# Nanobody design against ribosomal protein uS10

The target is small ribosomal subunit protein uS10.

Target sequence: MQNQRIRIRLKAFDHRLIDQATAEIVETAKRTGAQVRGPIPLPTRKERFTVLISPHVNKDARDQYEIRTHLRLVDIVEPTEKTVDALMRLDLAAGVDVQISLG

Starting nanobody, numbered sequentially along the chain: EVQLVESGGGVVQPGGSLRLSCAASGFTVSDAGLYWYRQAAGIERELIASIKRSGTIHYVDSVKGRFTISRDNSENTMYLQMNSLRAEDTGLYYCAALYVEEDGNIFSFKSYWGQGTLVTVSS

Here is the predicted structure of the unmutated complex.
Amino acid sequence: MQNQRIRIRLKAFDHRLIDQATAEIVETAKRTGAQVRGPIPLPTRKERFTVLISPHVNKDARDQYEIRTHLRLVDIVEPTEKTVDALMRLDLAAGVDVQISLG
Amino acid sequence: EVQLVESGGGVVQPGGSLRLSCAASGFTVSDAGLYWYRQAAGIERELIASIKRSGTIHYVDSVKGRFTISRDNSENTMYLQMNSLRAEDTGLYYCAALYVEEDGNIFSFKSYWGQGTLVTVSS
């Protein structure tokens, strides 16, 4: 039987955190005997928004802020049952959202 | 719903102490990774202390020996005891949690953040 792929999507505002989490996932998968494709950095998302500093000041006192979202994609080929269990027990830092799709 | 509410910030002189609290609702603190971040003006938010889901505690070098992270499962609350405070410790302190959600064949490590509590260290 052909093994299913596990697709992991990572999202974070801090590129250091996403790189650390990605490395932990890759090492964990390899340690359990799975093959890893990636990590593939996806385009950084930039979002801008405006915040009024004071309601009693004219609109020229507004600030504009930018939020950058870093994205990574990792595919795990031929995962084992140990691979799935290890991924579920990962001890990741806050600031990285990880979605693991088992299939 | 998941909520994190920080408290305990304030103004303190150098060498002083503060204890920050982070009350959690919507999840059990013993089941999550727990984190304190701080953000000084003009600087990106930085992780300073954590209790990971495994129970492992970590501190960044600049606070090691001065700050102590802990949790109280009976009050569903995390704490940061800050001693020997310095001017460079001034900033907005956030608690955060990493909780695992499961939906069929998808499970997600989701980060939840408090609103922050301000700590000012000044003479």
């Amino acid at each position: 039987m052909q093994n299913q792929r596990i697709r992991i999507r990572l999202k974070a505002f801090d590129h250091r955190l996403i790189d650390q989490a990605t490395a932990e996932i890759v090492e964990t998968a390899k340690r359990t005997g799975a093959q890893v494709r990636g990590p593939i950095p996806l385009p950084t998302r930039k979002e801008r928004f405006t915040v009024l500093i004071s309601p009693h000041v004219n609109k020229d006192a507004r600030d504009q802020y930018e939020i950058r979202t870093h994205l990574r994609l990792v595919d795990i080929v031929e995962p084992t049952e140990k691979t799935v269990d290890a991924l579920m027990r990962l001890d990741l830092a806050a600031g990285v959202d990880v979605q693991i799709s088992l299939g | 719903e998941v909520q994190l509410v920080e408290s305990g910030g304030g103004v303190v002189q150098p060498g002083g102490s503060l204890r920050l609290s982070c009350a959690a609702s919507g999840f059990t603190v013993s089941d999550a990774g727990l984190y304190w971040y701080r953000q000084a003006a003009g600087i990106e938010r930085e992780l300073i202390a954590s209790i990971k889901r495994s129970g492992t505690i970590h501190y960044v070098d600049s606070v090691k020996g001065r700050f102590t992270i802990s949790r109280d499962n009976s009050e569903n609350t995390m704490y940061l005891q800050m001693n020997s405070l310095r001017a460079e410790d001034t900033g907005l302190y956030y608690c955060a949690a990493l909780y695992v959600e499961e939906d069929g064949n998808i499970f997600s490590f989701k980060s939840y953040w408090g609103q922050g509590t301000l700590v000012t260290v000044s003479s």

All structures and changes in binding described here are computed predictions, and none has been checked by experiment.

## CDR3 and the target's C-terminal strand

Trial 1 mutates the binder's Phe107 to Ile and Ser111 to Thr, both in CDR3. Phe107 lies against target Met88 and Leu102 and pairs its backbone with Ile100, while Ser111 hydrogen-bonds to target Gly95 and Asp97. Predicted binding is stronger, and this design becomes the parent, the best so far, on which further mutations are made. Ile107 preserves the old contacts, Thr111 adds packing against target Ala94 and Gly95, and binder Glu44 gains a salt bridge to target Arg16. Both new residues are beta-branched and may suit an extended strand, but neither can be credited alone.

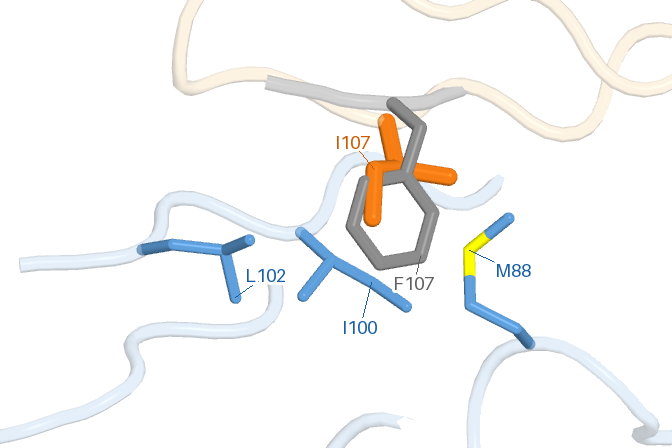
Phe107 to Ile beside target Met88, Ile100 and Leu102, with the old side chain gray, the new one orange and target residues blue. Here and below, any dashes link polar atoms that lie close in one sampled model; some don't hold up in repeat predictions, and the text doesn't count them.

Trial 2 changes Leu98 to Val and Asn105 to Leu in CDR3. Leu98 touches target Leu92, and Asn105 shares a backbone hydrogen bond with target Leu102. Predicted binding is about the same, so the parent stays. The valine touches target Ala94 instead, Leu105 keeps the bond and adds packing on Leu102, and binder Phe109 reaches target Met88. The contacts lost and gained may roughly balance.

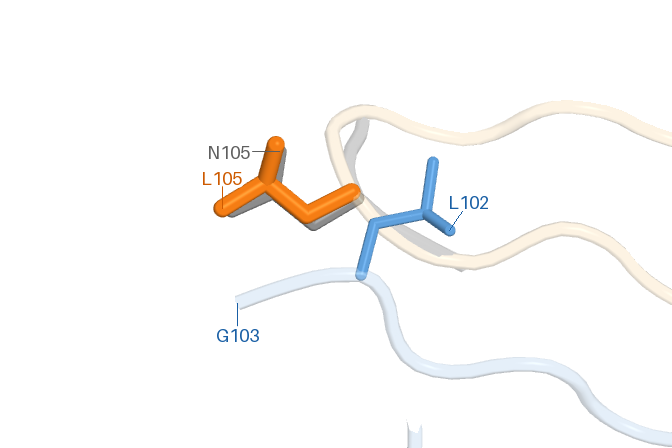
Asn105 to Leu beside target Leu102 and Gly103.

Trial 3 combines Ala96 to Leu, Ile107 to Trp, Phe109 to Asn and Thr111 to Arg in CDR3. Ala96 grazes target Ala94, Ile107 covers Met88 and Leu102, Phe109 rests on Leu92, Val98 and Ile100, and Thr111 meets Ala94 and Gly95. The set is predicted to impair binding severely. No reliable bound structure emerges, so the cause is uncertain, though a small polar asparagine seems a poor match for the hydrophobic patch under Phe109.

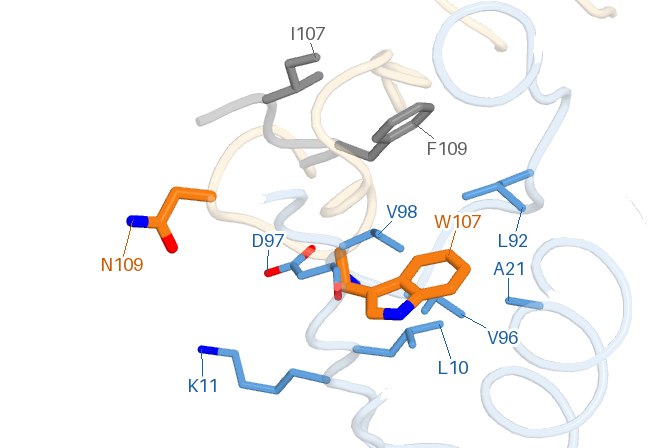
Ile107 to Trp and Phe109 to Asn, laid onto the parent's pose, with target residues including Leu92, Val96, Asp97 and Val98.

Trial 4 takes binder Ile106 to Ser and Thr111 to Tyr. Ile106 leans on target Gln99, and Thr111 hydrogen-bonds to the backbone of target Gly95. Predicted binding is much weaker, and the variant cannot be placed with confidence. Tyrosine may be too large to sit so close to the target's loop, and serine offers less packing surface than isoleucine.

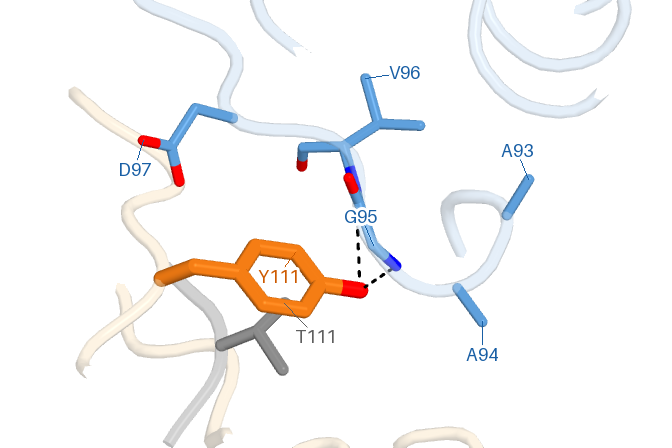
Thr111 to Tyr beside the target segment from Ala93 to Asp97.

In trial 5, the binder mutations are Val100 to Trp and Ile107 to Val. Val100 only brushes target Met88, whereas Ile107 sits against both Met88 and Leu102. Together they are predicted to impair binding greatly. The new contacts are unresolved, leaving crowding by tryptophan and looser packing by valine as possible causes.

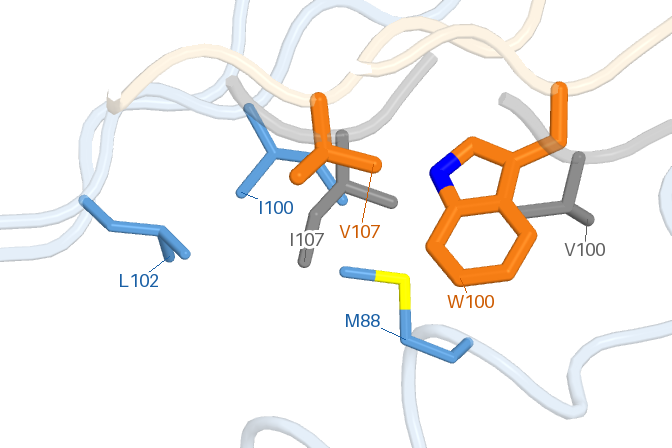
Ile107 to Val and Val100 to Trp near target Met88, Ile100 and Leu102.

## Around target Met88 and the adjoining loop

Trial 6 joins Tyr35 to Val in CDR1 with Asn105 to Leu, Ser108 to Gln and Phe109 to Leu in CDR3. Tyr35 hydrogen-bonds to the backbone of target Leu92 and touches Ala93 and Ala94. Asn105 pairs with target Leu102, Ser108 skims Val98 and Gln99, and Phe109 covers Leu92, Val98 and Ile100. Predicted binding is weaker, with no dependable model of the complex. Shrinking two aromatic side chains may leave the region around target Leu92 poorly covered.

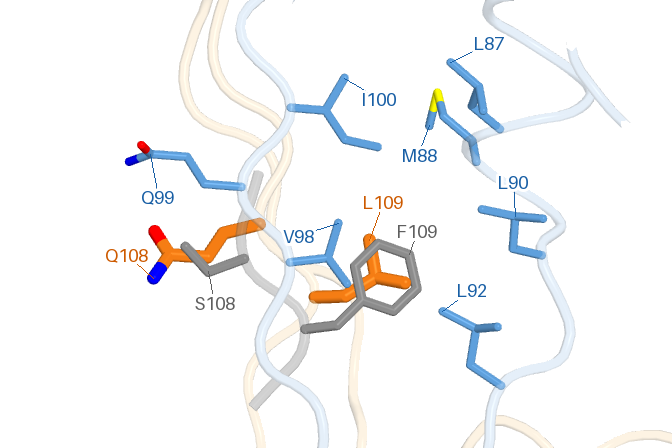
Phe109 to Leu and Ser108 to Gln, with target residues including Leu92, Val98, Gln99 and Ile100.

Trial 7 changes Arg53 to Lys in CDR2 and Ser108 to Ala in CDR3. Arg53 hydrogen-bonds to the backbone of target Met88 and Leu90 and, through its own backbone, to Asp91. Ser108 has only slight contact with target Val98 and Gln99. The pair is predicted to impair binding, and the bound arrangement is uncertain. Lysine's single amino group may fail to bridge backbone carbonyls as arginine's broad guanidinium can.

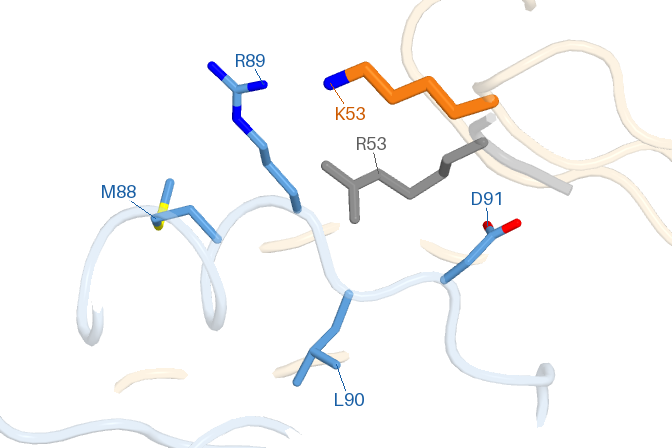
Arg53 to Lys, laid onto the parent's pose, beside target Met88, Arg89, Leu90 and Asp91.

Trial 8 mutates Glu102 to Arg, at a CDR3 position with no lasting target contact. Predicted binding is stronger, and the variant becomes the parent. Arg102 just reaches target Leu102, and binder Ile106 gains contact with target Ser101. These small changes explain little, but reversing the charge may suit the neighborhood of the target's C-terminal carboxylate.

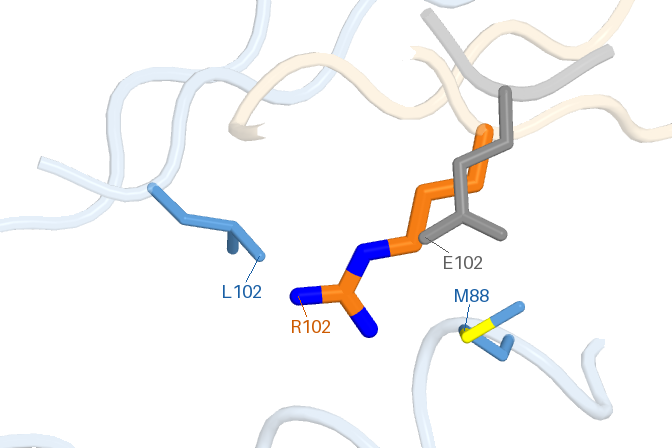
Glu102 to Arg near target Met88 and Leu102.

Trial 9 makes the binder mutations Tyr35 to Asn, Ile107 to Tyr, Phe109 to Asn and Lys110 to His. Tyr35 holds target Leu92 and Ala94, and Lys110 grazes Asp97. Between them, Ile107 and Phe109 cover target Met88, Leu90, Leu92, Val98, Ile100 and Leu102. Predicted binding is far weaker, and no trustworthy complex results. As in trial 3, losing the Phe109 ring is a plausible cause, though neither trial isolates it.

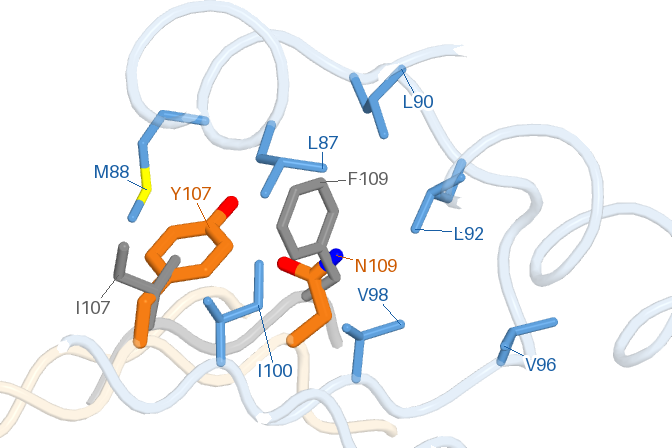
Phe109 to Asn and Ile107 to Tyr, with target residues including Met88, Leu90, Leu92, Val98 and Ile100.

Trial 10 changes Ser54 to Glu in CDR2. The serine hydrogen-bonds to target Asp91 through both its backbone and its hydroxyl. This mutation is predicted to impair binding. Glu54 keeps no stable contact with the target, probably because it replaces a compact hydrogen-bond donor with a longer acid that repels the aspartate.

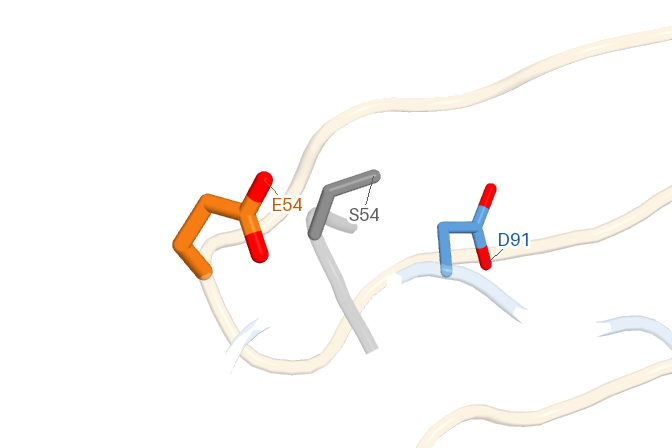
Ser54 to Glu beside target Asp91.

Trial 11 applies Leu98 to Val and Asn105 to Leu to the parent that now carries Arg102. Leu98 touches target Leu92, and Asn105 both pairs with and lies against target Leu102. Predicted binding is essentially unchanged, and neither mutation is kept. The valine again meets target Ala94, Leu105 reproduces the asparagine's contacts, and binder Arg53 gains contacts with target Arg89 and a salt bridge to Asp91. Position 105 may accept either residue because its hydrogen bond uses the backbone.

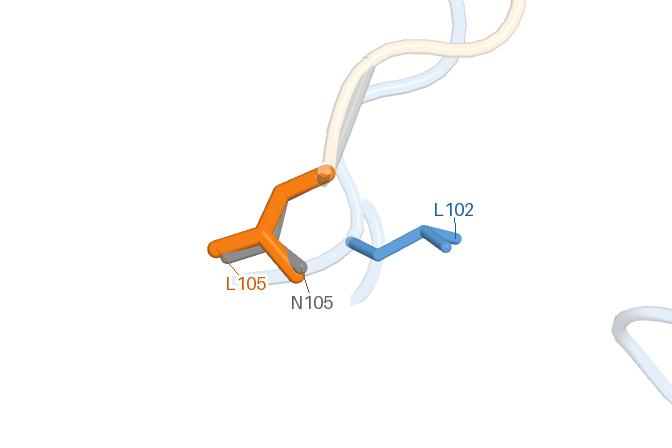
Asn105 to Leu beside target Leu102.

Trial 12 pairs Tyr35 to Met with Arg53 to Leu. Both binder side chains hydrogen-bond to the target's backbone, Tyr35 at Leu92 and Arg53 at Met88 and Leu90. The result is weaker predicted binding. Met35 still touches target Ala94 and Leu53 brushes Asp91, but the hydrogen bonds are gone. This stretch of exposed backbone seems to need polar partners, which neither replacement supplies.

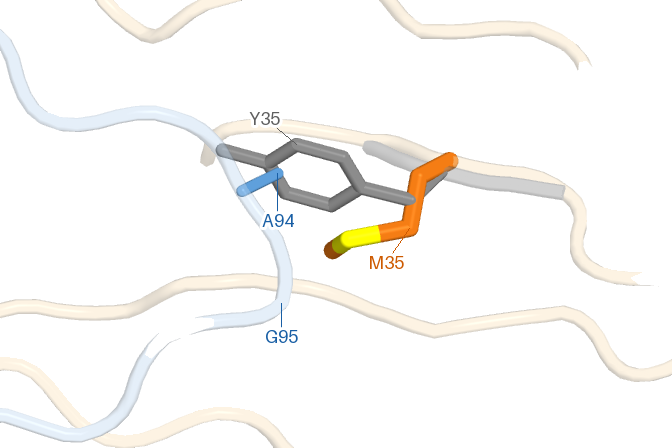
Tyr35 to Met near target Ala94 and Gly95, with the parent laid onto the variant's pose.

## The rim of the interface

Trial 13 combines Leu98 to Val, Glu101 to Arg, Asn105 to Leu and Ser108 to Thr in CDR3. Leu98 and Asn105 contact target Leu92 and Leu102 respectively, Ser108 skims target Val98 and Gln99, and Glu101 has no regular partner. The combination is predicted to improve binding, and all four mutations enter the parent. The valine moves to target Ala94, while contacts at the other three positions stay as they were. Binder Arg53 gains a salt bridge to target Asp91, and Arg102 settles against Met88. Since the mutations at 98 and 105 were neutral as a pair, Arg101 or Thr108 probably contributes, perhaps through charge or strand preference.

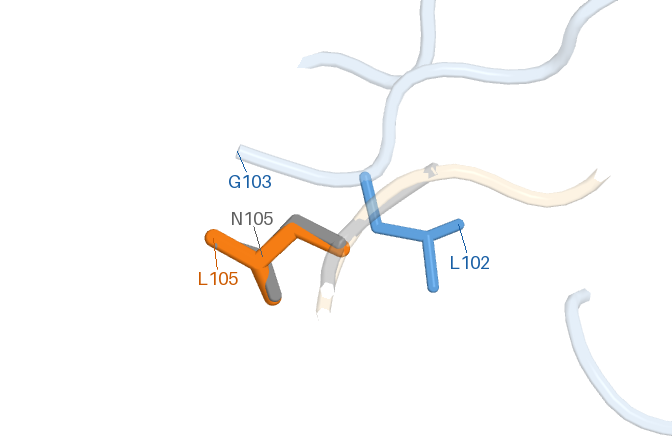
Asn105 to Leu with target Leu102 and Gly103.

Trial 14 changes Ser30 to Asn in CDR1, along with Tyr99 to Val and Arg102 to Lys in CDR3. Only Arg102 consistently touches the target, at Met88. Predicted binding is stronger, making this the new parent. Lys102 retains that contact, Asn30 and Val99 form no steady ones, and binder Trp113 loses its contact with target Ala94. The contacts do not explain the gain.

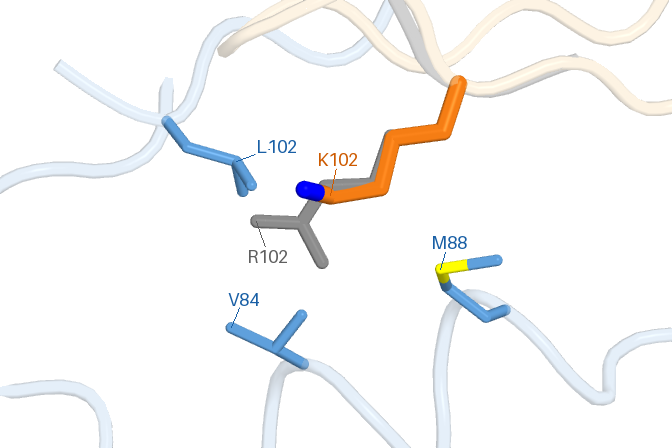
Arg102 to Lys near target Val84, Met88 and Leu102.

Trial 15 mutates Lys52 to Leu in CDR2, where the lysine lies against target Asp91. Predicted binding holds about level, and the parent keeps Lys52. Leucine makes the same contact, which suggests that this position contributes more through its aliphatic chain than through its charge.

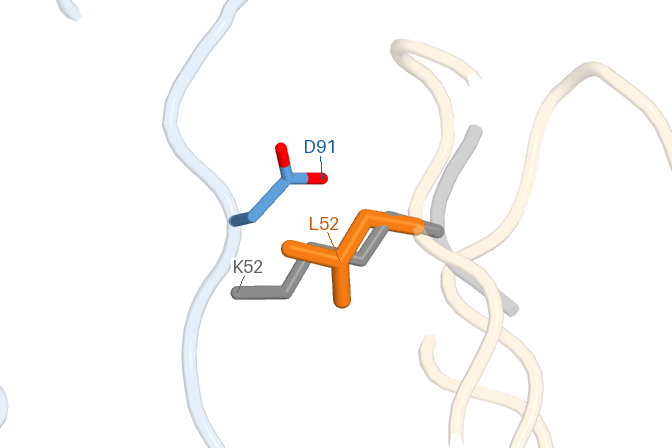
Lys52 to Leu beside target Asp91.

## CDR3 side chains along target Asp97 to Leu102

Trial 16 changes the binder's Val98 to Arg, Leu105 to Arg and Lys110 to Arg. The old residues touch target Ala94, Leu102 and, faintly, Asp97. Predicted binding is much weaker. Arg98 reaches target Leu92 and hydrogen-bonds to the Val96 backbone, Arg105 keeps the Leu102 contacts, and Arg110 lies against Asp97. Binder Phe109 and Thr111 gain contacts with target Ile100 and Asp97 respectively. However, binder Arg53 loses its hydrogen bond to Leu90 and its salt bridge to Asp91, and Ile106 leaves target Ser101. Placing bulky charged groups against nonpolar surface may cost more than the added contacts return.

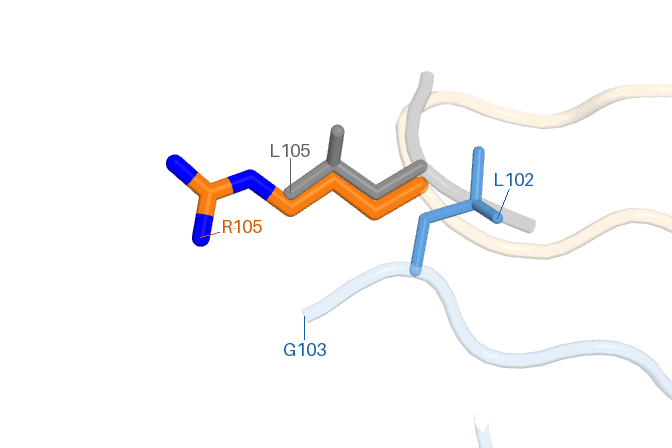
Leu105 to Arg beside target Leu102 and Gly103.

Trial 17 takes binder Ile107 to Leu. The isoleucine nestles among target Met88, Ile100 and Leu102 and pairs its backbone with Ile100. There is no clear change in predicted binding, so Ile107 stays. Leucine keeps everything except the Leu102 contact, while binder Thr108 sits more closely against target Gln99. The site appears to accept either aliphatic shape.

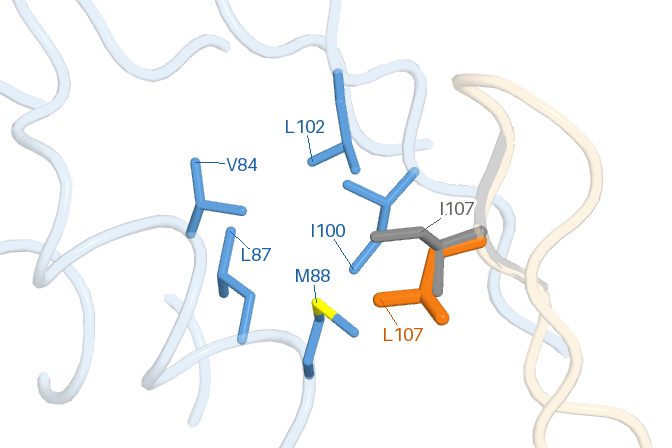
Ile107 to Leu among target Val84, Leu87, Met88, Ile100 and Leu102.

Trial 18 combines Val100 to Leu, Leu105 to Asp, Ile107 to Phe and Lys110 to Tyr in CDR3. Val100 and Lys110 lightly touch target Met88 and Asp97 respectively, Leu105 meets Leu102, and Ile107 contacts Met88, Ile100 and Leu102. These mutations are predicted to impair binding sharply. Leu100 and Tyr110 make fuller contact, the backbone pairing survives, and binder Phe109 reaches target Ile100. Yet Phe107 lacks the packing against Ile100, and binder Ile106 loses target Ser101. An aspartate near the target's C terminus may be unfavorable, although its effect cannot be separated from the rest.

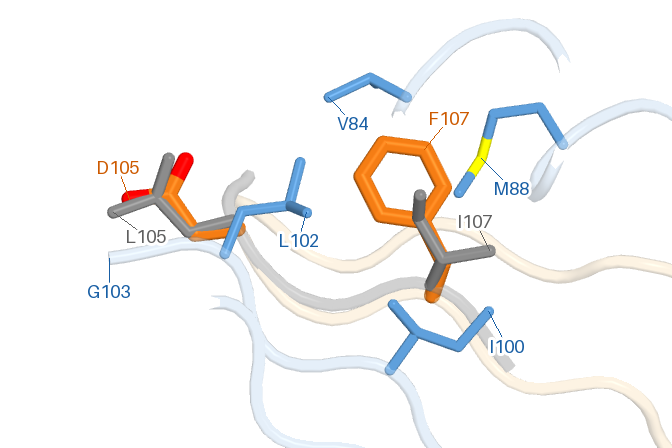
Ile107 to Phe and Leu105 to Asp, with target Val84, Met88, Ile100, Leu102 and Gly103.

## The whole interface

The best design comes from trial 14, and its predicted binding is far stronger than that of the starting nanobody, with a confidently modelled interface. Relative to the start, it carries Ser30 to Asn, Leu98 to Val, Tyr99 to Val, Glu101 to Arg, Glu102 to Lys, Asn105 to Leu, Phe107 to Ile, Ser108 to Thr and Ser111 to Thr.

Final sequence: EVQLVESGGGVVQPGGSLRLSCAASGFTVNDAGLYWYRQAAGIERELIASIKRSGTIHYVDSVKGRFTISRDNSENTMYLQMNSLRAEDTGLYYCAAVVVRKDGLIITFKTYWGQGTLVTVSS

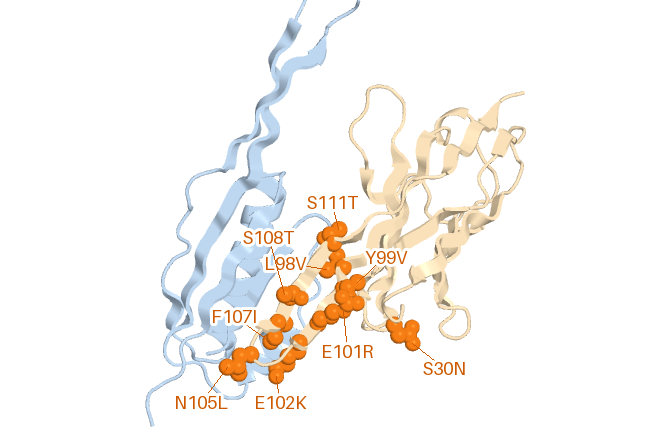
The final complex, with the target pale blue, the binder pale orange and side chains that differ from the start as orange spheres.

The predictions favor a CDR3 that runs alongside the target's C-terminal strand, with the backbone of binder positions 105, 107, 109 and 111 bonding to target Leu102, Ile100, Val98 and Asp97. They favor Ile or Leu at 107 and Phe at 109 over the hydrophobic patch, and a small hydroxyl-bearing residue such as Thr at 111 against target Ala94 and Gly95. Binder position 102 does better with a basic residue than with Glu, while Leu or Val at 98 and Asn or Leu at 105 are tolerated.

Along target Met88 to Ala94, the favored binder residues are hydrogen-bond donors: Tyr35 and Arg53 for the target's backbone, and Ser54 for Asp91. The clearest thing to avoid is an acid at binder position 54. With less certainty, because the mutations came in groups, the predictions also disfavor replacing Tyr35, Arg53 or Phe109, enlarging positions 100 or 111, putting aromatics at 107, and introducing charge at 98 or 105.